Q: The target is an Lrp/AsnC family transcriptional regulator from Candidatus Bathyarchaeota archaeon.

Target sequence: MPVLAYVLFKVNSGTEREVAQKLIEFGEVKQADIIFGEYDVVAKMVTQDLDKLEEFVSEKIRAVPNVLVTSTMIISREYKAINQIPAKK

Starting antibody Fv, with heavy (HC) and light (LC) chains each numbered sequentially: VH: EVQLVQSGAEVKKPGSSVKVSCKASGYTFSDRAISWVRQAPGQGLEWMGVIDPEDGETNYAQKFQGRVTITADESTSTAYMELSSLRSEDTAVYYCARLLIPETRVAVYWGQGTLVTVSS VL: NFMLTQPHSVSESPGKTVTISCTRSSGSIEKYGVQWYQQRPGSAPTTVIYEGKIRKSGVPDRFSGSIDSSSNSASLTISGLKTEDEADYYCQSYDKSTGDVVFGGGTKLTVL

Co-folded model of the target and the binder:
């Protein structure tokens, strides 16, 4: 089963946009957002399994320039609001 | 690894249509828009249009409006470009490209190209 | 509508530095950004620089991009020029109001 995760980033000041853009170059990265608070960027990721997630983070994500700290949060269950069925004409 | 693999070369007669496929792998297909770009022999790059695979929304270059149709099939992770009413000046290599940032049309992965030759 | 203007060709010796310009005719090149693509003969384009100065992963650091807002232009600079850098180079930007994408006419780089 695929593994979903959020990875939170602290980055060098003023590099948030560049880091977010480099992150979404990766096929495993579904989305990256610049945020305010303790962390600077959050990325949602998908990998085949936990071993692939660890490999991806350690070998590729941490090699992204200007990344200082990463914190990985495995998604246990995803809930998504869905659109109502459109009215027929 | 992100890859875009296009269908093979085609020879077409004027007035006919061509449909080029672009199969994507290495990412979730609906996460990124796909652009189509062509290049006539000895010429530069020319943008044709873009599709967002999530909702099927398209935007076409004015030059191709009415002749081009771009579609996407999520179940096969494949985008298609169909160009109708072909003329000899439509002879070109046709590329698909995966966008990084859909708003700015930044391409970061390119297909290998599909030669379409239109001859009478 | 807008145009992107590039020199038709540039040449320079191995080890030297070359700069390829790209001038936008209307609308701010800084605001809308610019991409640079490399195309070797017989090959598909590859992305070198996006958003004016961000080097795509895997591109050598001797490639750099810059923007000059006062002349409404972008530049691709290649230092330590190598023979494998011989290619066509295209800049690209977009028109946010229409969603249209515009490419420059391309610059043939020759390494002598």
């Amino acid at each position: 089963m695929p593994v979903l995760a959020y990875v939170l980033f602290k980055v060098n000041s003023g590099t948030e946009r560049e880091v977010a853009q480099k992150l979404i170059e990766f096929g495993e990265v579904k989305q990256a957002d610049i945020i305010f608070g303790e962390y600077d960027v959050v990325a949602k990721m998908v990998t085949q399994d936990l071993d692939k997630l660890e490999e991806f983070v350690s070998e590729k994500i941490r090699a992204v320039p200007n990344v200082l700290v990463t914190s990985t949060m495995i998604i246990s269950r995803e809930y998504k609001a869905i659109n109502q069925i459109p009215a027929k004409k | 690894e992100v890859q875009l693999v296009q269908s093979g070369a085609e020879v077409k007669k004027p007035g006919s249509s061509v449909k080029v496929s672009c199969k994507a792998s290495g990412y979730t297909f609906s996460d990124r828009a796909i652009s189509w770009v062509r290049q006539a022999p000895g010429q530069g790059l020319e943008w044709m249009g873009v599709i967002d695979p999530e909702d099927g929304e398209t935007n076409y270059a004015q030059k191709f409006q009415g002749r081009v149709t771009i579609t996407a099939d999520e179940s096969t992770s494949t985008a298609y470009m169909e160009l109708s009413s072909l003329r000899s000046e439509d002879t070109a290599v046709y590329y698909c490209a995966r966008l990084l940032i859909p708003e700015t049309r930044v391409a970061v992965y390119w297909g290998q190209g599909t030669l379409v030759t239109v001859s009478s | 509508n807008f145009m992107l203007t590039q020199p038709h060709s540039v040449s320079e010796s191995p080890g030297k530095t070359v700069t390829i310009s790209c001038t936008r005719s209307s609308g701010s090149i800084e605001k809308y950004g610019v991409q640079w693509y490399q195309q070797r003969p017989g090959s598909a384009p590859t992305t070198v620089i996006y958003e004016g100065k961000i080097r795509k992963s895997g591109v050598p650091d001797r490639f750099s991009g810059s923007i000059d807002s006062s002349s409404n232009s972008a530049s691709l600079t290649i230092s330590g020029l190598k023979t494998e850098d011989e290619a066509d180079y295209y800049c690209q930007s977009y028109d946010k109001s229409t969603g249209d994408v515009v490419f420059g006419g391309g610059t043939k780089l020759t390494v002598l």

A: All structures and binding effects here are predictions from modelled interfaces, not measurements.

Q: What happens with HC Arg32 to Phe, in CDR-H1?

A: It ranks far worse than the start. Arginine hydrogen-bonds to the target backbone at Ile24, Val29 and Lys30. Phenylalanine cannot donate those bonds, which may be why this candidate has no reliable docking position.

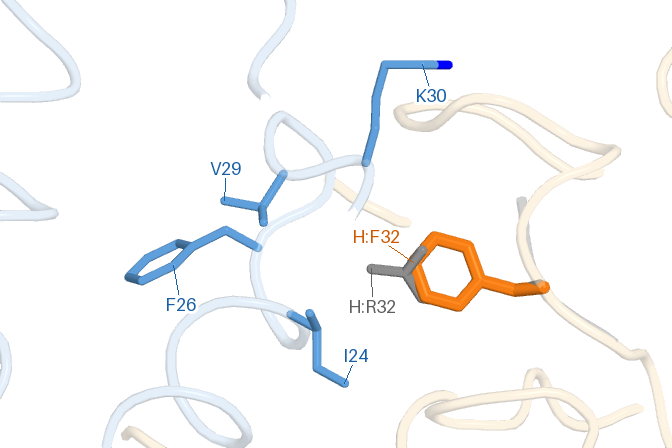
HC Arg32 to Phe overlaid on the earlier pose, with the old side chain gray, the new orange, and target Ile24, Phe26, Val29 and Lys30 blue. Dashes in these pictures mark polar contacts in a single prediction; the text counts only contacts that most of the models share.

Q: And HC Ile101 to His, in CDR-H3?

A: This ranks better and becomes the running best. Isoleucine rests against target Gln21, whereas histidine has no consistent partner in this model, so the contacts do not explain the gain.

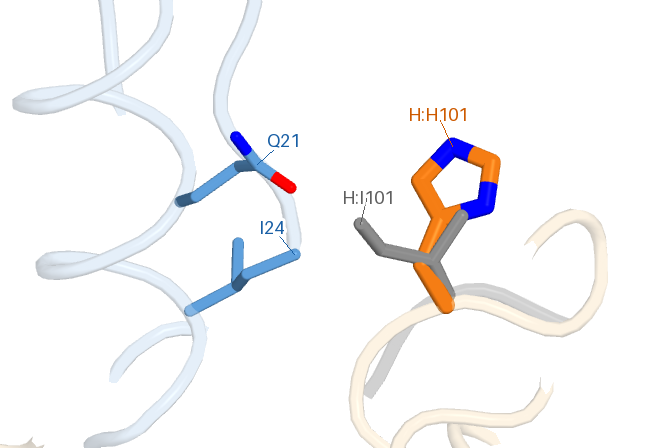
HC Ile101 to His, with target Gln21 and Ile24.

Q: How does HC Arg32 to His fare?

A: It ranks far below the running best. Arginine lies against target Ile24 and bonds to the backbone there and at Val29; histidine only grazes Ile24. Though it can donate hydrogen bonds, it probably lacks the reach.

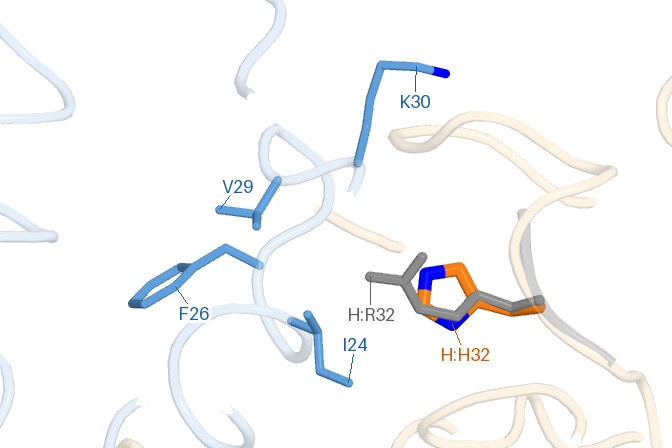
HC Arg32 to His, with target Ile24, Phe26, Val29 and Lys30.

Q: What about HC Tyr109 to Leu, in CDR-H3?

A: That is predicted to weaken binding greatly. Tyrosine hydrogen-bonds to the backbone of target Glu25, while the leucine candidate's placement is uncertain. Losing the hydroxyl and the ring that positions it is a plausible cause.

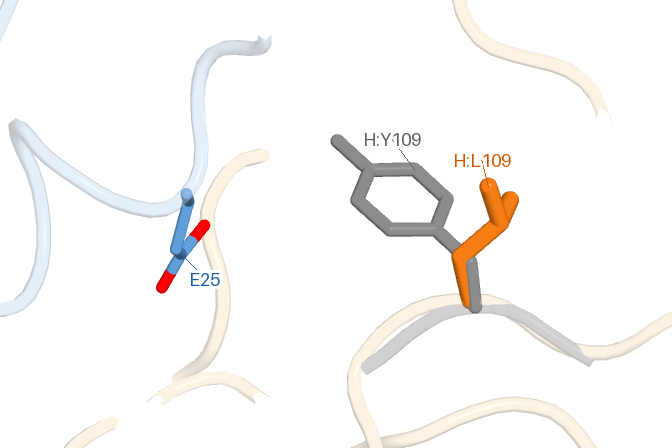
HC Tyr109 to Leu, with target Glu25.

Q: What does LC Arg55 to Tyr do in CDR-L2?

A: The candidate ranks much lower. Arg55 bonds to target Lys22 through its own backbone, which tyrosine could also do, yet the complex no longer models convincingly. That contact alone does not explain the drop.

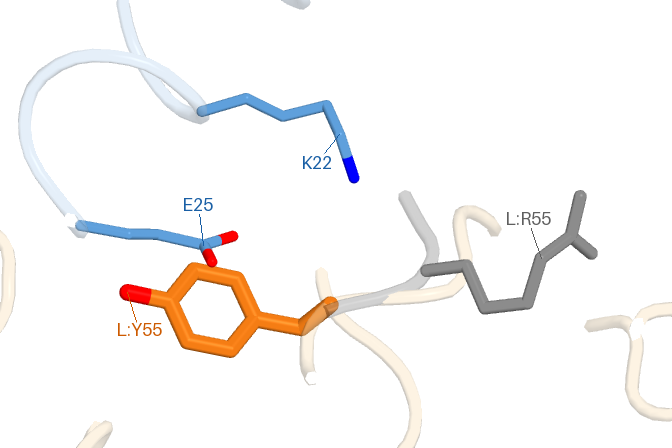
LC Arg55 to Tyr overlaid on the earlier pose, with target Lys22 and Glu25.

Q: Suppose HC Thr28 to Phe and HC Arg32 to Phe come together in CDR-H1?

A: The pair ranks far worse. Thr28 hydrogen-bonds to target Lys30, and Arg32 to the target backbone. Neither phenylalanine offers a polar replacement, and no dependable arrangement emerges. The Arg32 edit is already damaging alone, so the effect at position 28 is unclear.

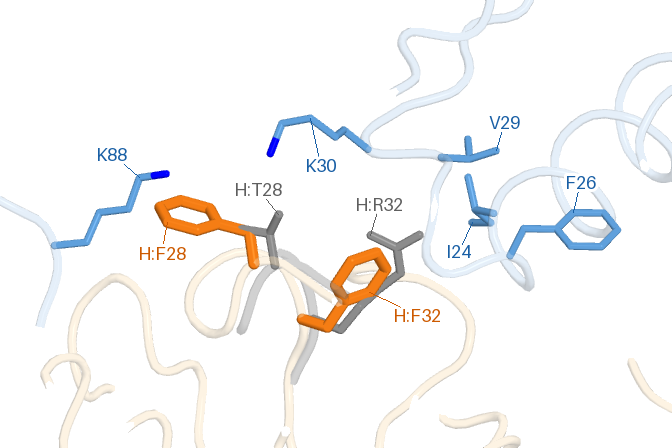
HC Thr28 to Phe and Arg32 to Phe overlaid on the earlier pose, with target Ile24, Phe26, Val29, Lys30 and Lys88.

Q: And HC Gly56 to Tyr, in CDR-H2, with HC Tyr109 to Leu?

A: This candidate ranks lower. Position 56 has no lasting target contact before or after, and Leu109 loses the bond to the backbone of target Glu25. HC Arg98 also shifts its bond from the target backbone at Ile24 to Glu25. Losing Tyr109 is the likelier cause, given that edit's result alone.

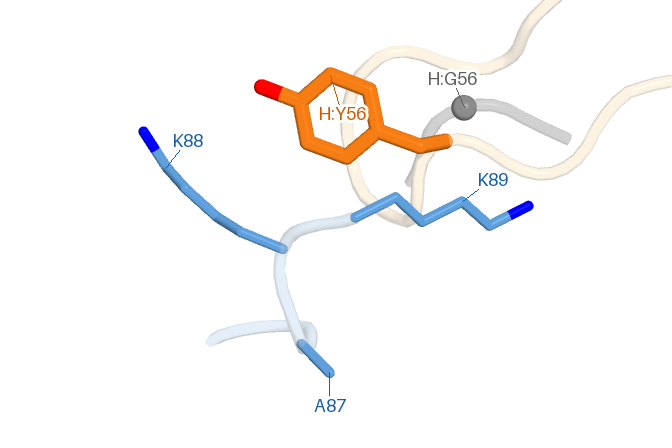
HC Gly56 to Tyr, with target Ala87, Lys88 and Lys89.

Q: What comes of HC Tyr27 to Trp, in CDR-H1?

A: It is predicted to strengthen binding and joins HC His101 in the running best. Both rings lie against target Gly27, where the absence of a side chain lets a flat aromatic approach the backbone. The broader indole may cover this spot better. HC Arg98 also gains a bond to the backbone of target Glu25, which could contribute.

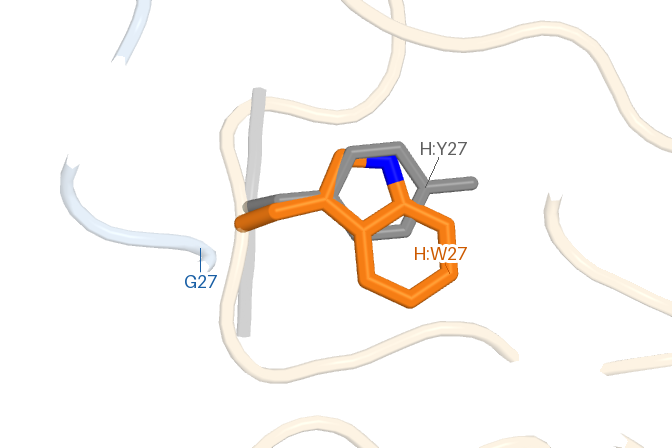
HC Tyr27 to Trp, with target Gly27.

Q: How about HC Asp31 to Asn, in CDR-H1, plus LC Glu51 to Pro, in CDR-L2?

A: Together they rank far lower. Asp31 forms a salt bridge with target Lys30, while Glu51 forms one with target Arg17 and hydrogen-bonds to target Gln21. The edited antibody cannot be placed with confidence. Both negative charges are gone and proline may distort its loop, but neither edit can be singled out.

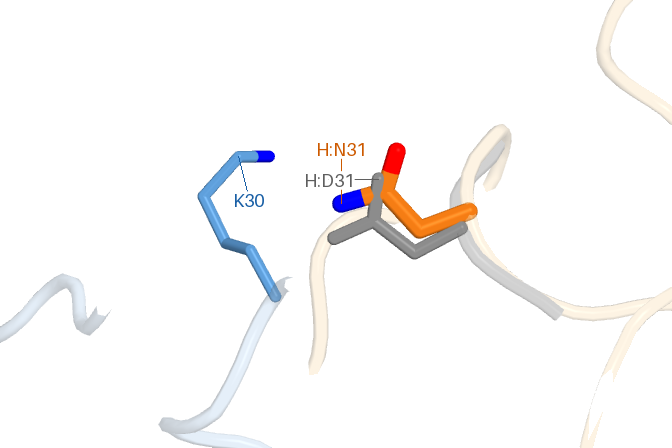
HC Asp31 to Asn overlaid on the earlier pose, with target Lys30.

Q: And HC Asp31 to Gln by itself?

A: It ranks much worse. The salt bridge with target Lys30 gives way to a glancing contact. Glutamine is polar but neutral and longer, suggesting that aspartate's charge, and perhaps its length, matters here.

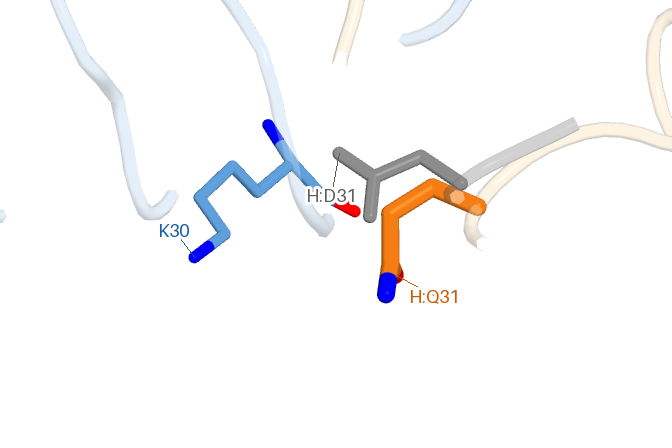
HC Asp31 to Gln, with target Lys30.

Q: What follows from HC Arg32 to Val with LC Lys56 to Arg, in CDR-L2?

A: Predicted binding weakens sharply. In the running best, Arg32 bonds to the target backbone at Ile24, Phe26 and Val29, and Lys56 leans on target Glu25. The new candidate's docking is uncertain. Valine's short, nonpolar side chain cannot make those bonds, which fits the other Arg32 results, though the LC edit may also contribute.

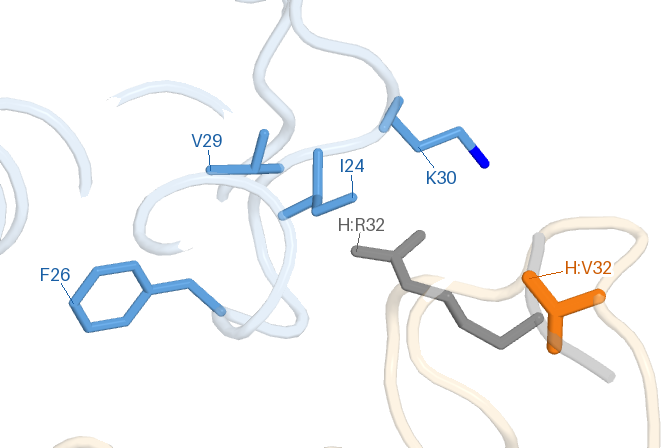
HC Arg32 to Val, with target Ile24, Phe26, Val29 and Lys30.

Q: What about HC Trp27 to Tyr alongside HC His101 to Asp?

A: That ranks worse. Tyrosine still meets target Gly27, but undoes an earlier gain. His101 sits against target Ile24 in the running best, whereas aspartate has no stable contact. A carboxylate may be unwelcome near that nonpolar side chain and target Glu25, although its effect is not isolated.

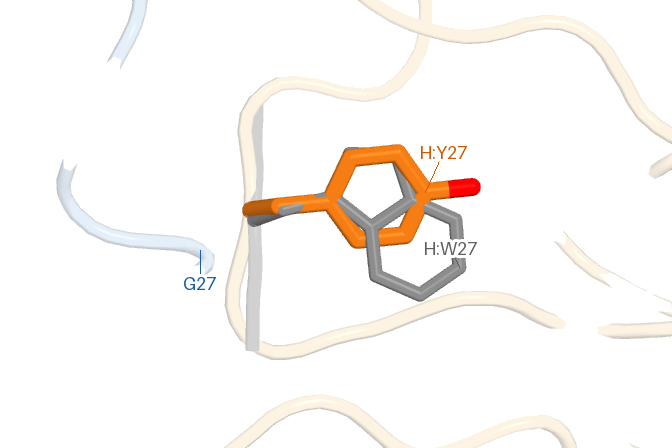
HC Trp27 to Tyr, with target Gly27.

Q: Where does HC Glu57 to Gln, in CDR-H2, land?

A: It ranks about level and is not kept. Glutamate touches target Lys89 without a salt bridge, and glutamine loses that contact, which therefore seems to contribute little.

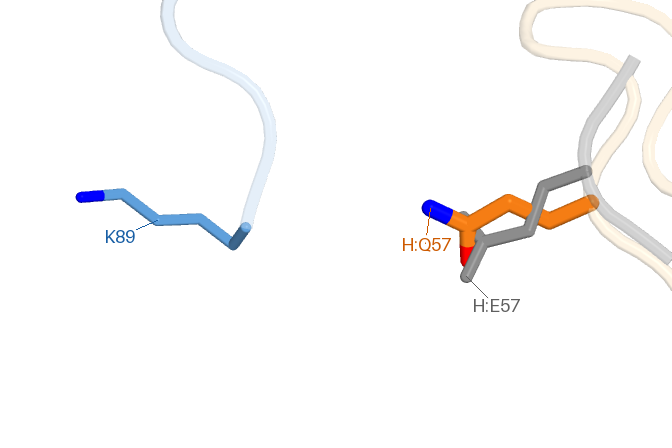
HC Glu57 to Gln, with target Lys89.

Q: And LC Tyr50 to Lys, in the framework?

A: This ranks far lower. Tyrosine fits against target Gln21 and Glu25 and hydrogen-bonds to the latter; with lysine, no trustworthy binding arrangement appears. Lysine could in principle pair with Glu25, but a flexible charged chain apparently cannot replace the ring and hydroxyl.

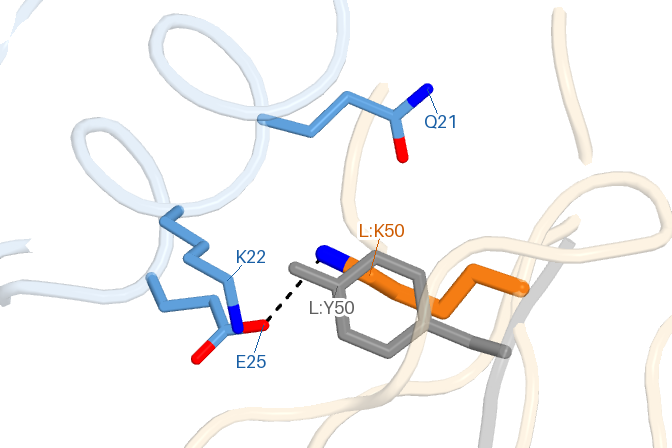
LC Tyr50 to Lys, with target Gln21, Lys22 and Glu25.

Q: How do LC Ile29 to Val, in CDR-L1, and LC Ser57 to Thr, in CDR-L2, fare together?

A: They rank higher, and both enter the running best. Position 29 makes no regular target contact in either form. Thr57 keeps serine's side-chain and backbone bonds to target Glu25 and adds one to target Lys22. Its branched side chain may orient the hydroxyl better, but the gain belongs to the pair.

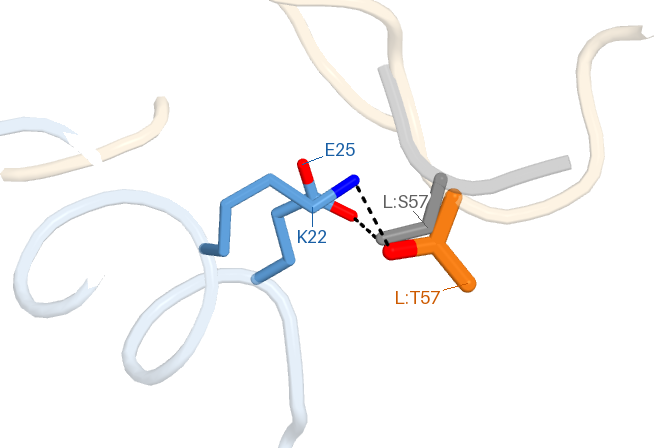
LC Ser57 to Thr, with target Lys22 and Glu25.

Q: What does HC Thr28 to Asp do?

A: The ranking is essentially unchanged, so threonine stays. A hydrogen bond to target Lys30 becomes a salt bridge. HC Asp31 already pairs with that lysine, so another charge may only just repay the cost of shedding water.

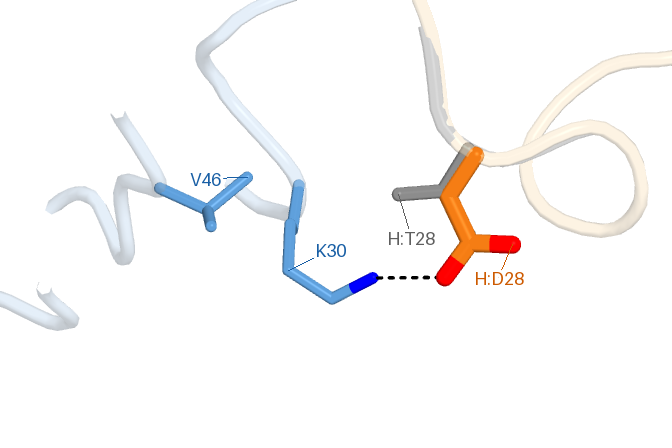
HC Thr28 to Asp, with target Lys30 and Val46.

Q: Which design is best overall?

A: The one carrying HC Tyr27 to Trp, HC Ile101 to His, LC Ile29 to Val and LC Ser57 to Thr. It ranks far better than the start, and its interface is predicted with confidence.

Final sequence: VH: EVQLVQSGAEVKKPGSSVKVSCKASGWTFSDRAISWVRQAPGQGLEWMGVIDPEDGETNYAQKFQGRVTITADESTSTAYMELSSLRSEDTAVYYCARLLHPETRVAVYWGQGTLVTVSS VL: NFMLTQPHSVSESPGKTVTISCTRSSGSVEKYGVQWYQQRPGSAPTTVIYEGKIRKTGVPDRFSGSIDSSSNSASLTISGLKTEDEADYYCQSYDKSTGDVVFGGGTKLTVL

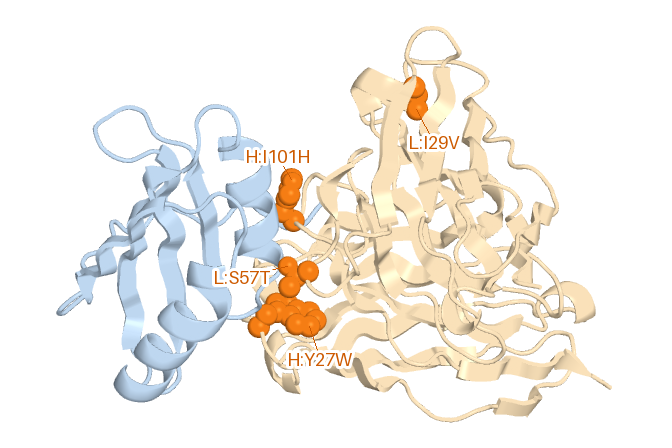
The final complex, with the target pale blue, the binder pale orange and side chains that differ from the start as orange spheres.

Q: What does this target want from a binder?

A: The predictions favor hydrogen-bond donors that reach the target backbone from Ile24 to Val29, where a helix gives way to a loop. HC Arg32 and Tyr109 fill that role, joined by HC Arg98, which no candidate changes. They also favor a broad aromatic at HC 27 over target Gly27, aspartate at HC 31 facing target Lys30, and histidine over isoleucine at HC 101, beside the nonpolar contacts of HC Leu100.

Along the target helix, the favored design sets LC Tyr50 against Gln21 and Glu25, with a small hydroxyl side chain at LC 57 bonding to Lys22 and Glu25. It keeps LC Arg55, and LC Glu51 opposite target Arg17, though Glu51 is never changed alone.

The predictions argue against replacing HC Arg32 with shorter or nonpolar side chains, giving up HC Tyr109 or LC Tyr50, or neutralizing HC Asp31. A further acid facing target Lys30 brings no evident predicted benefit.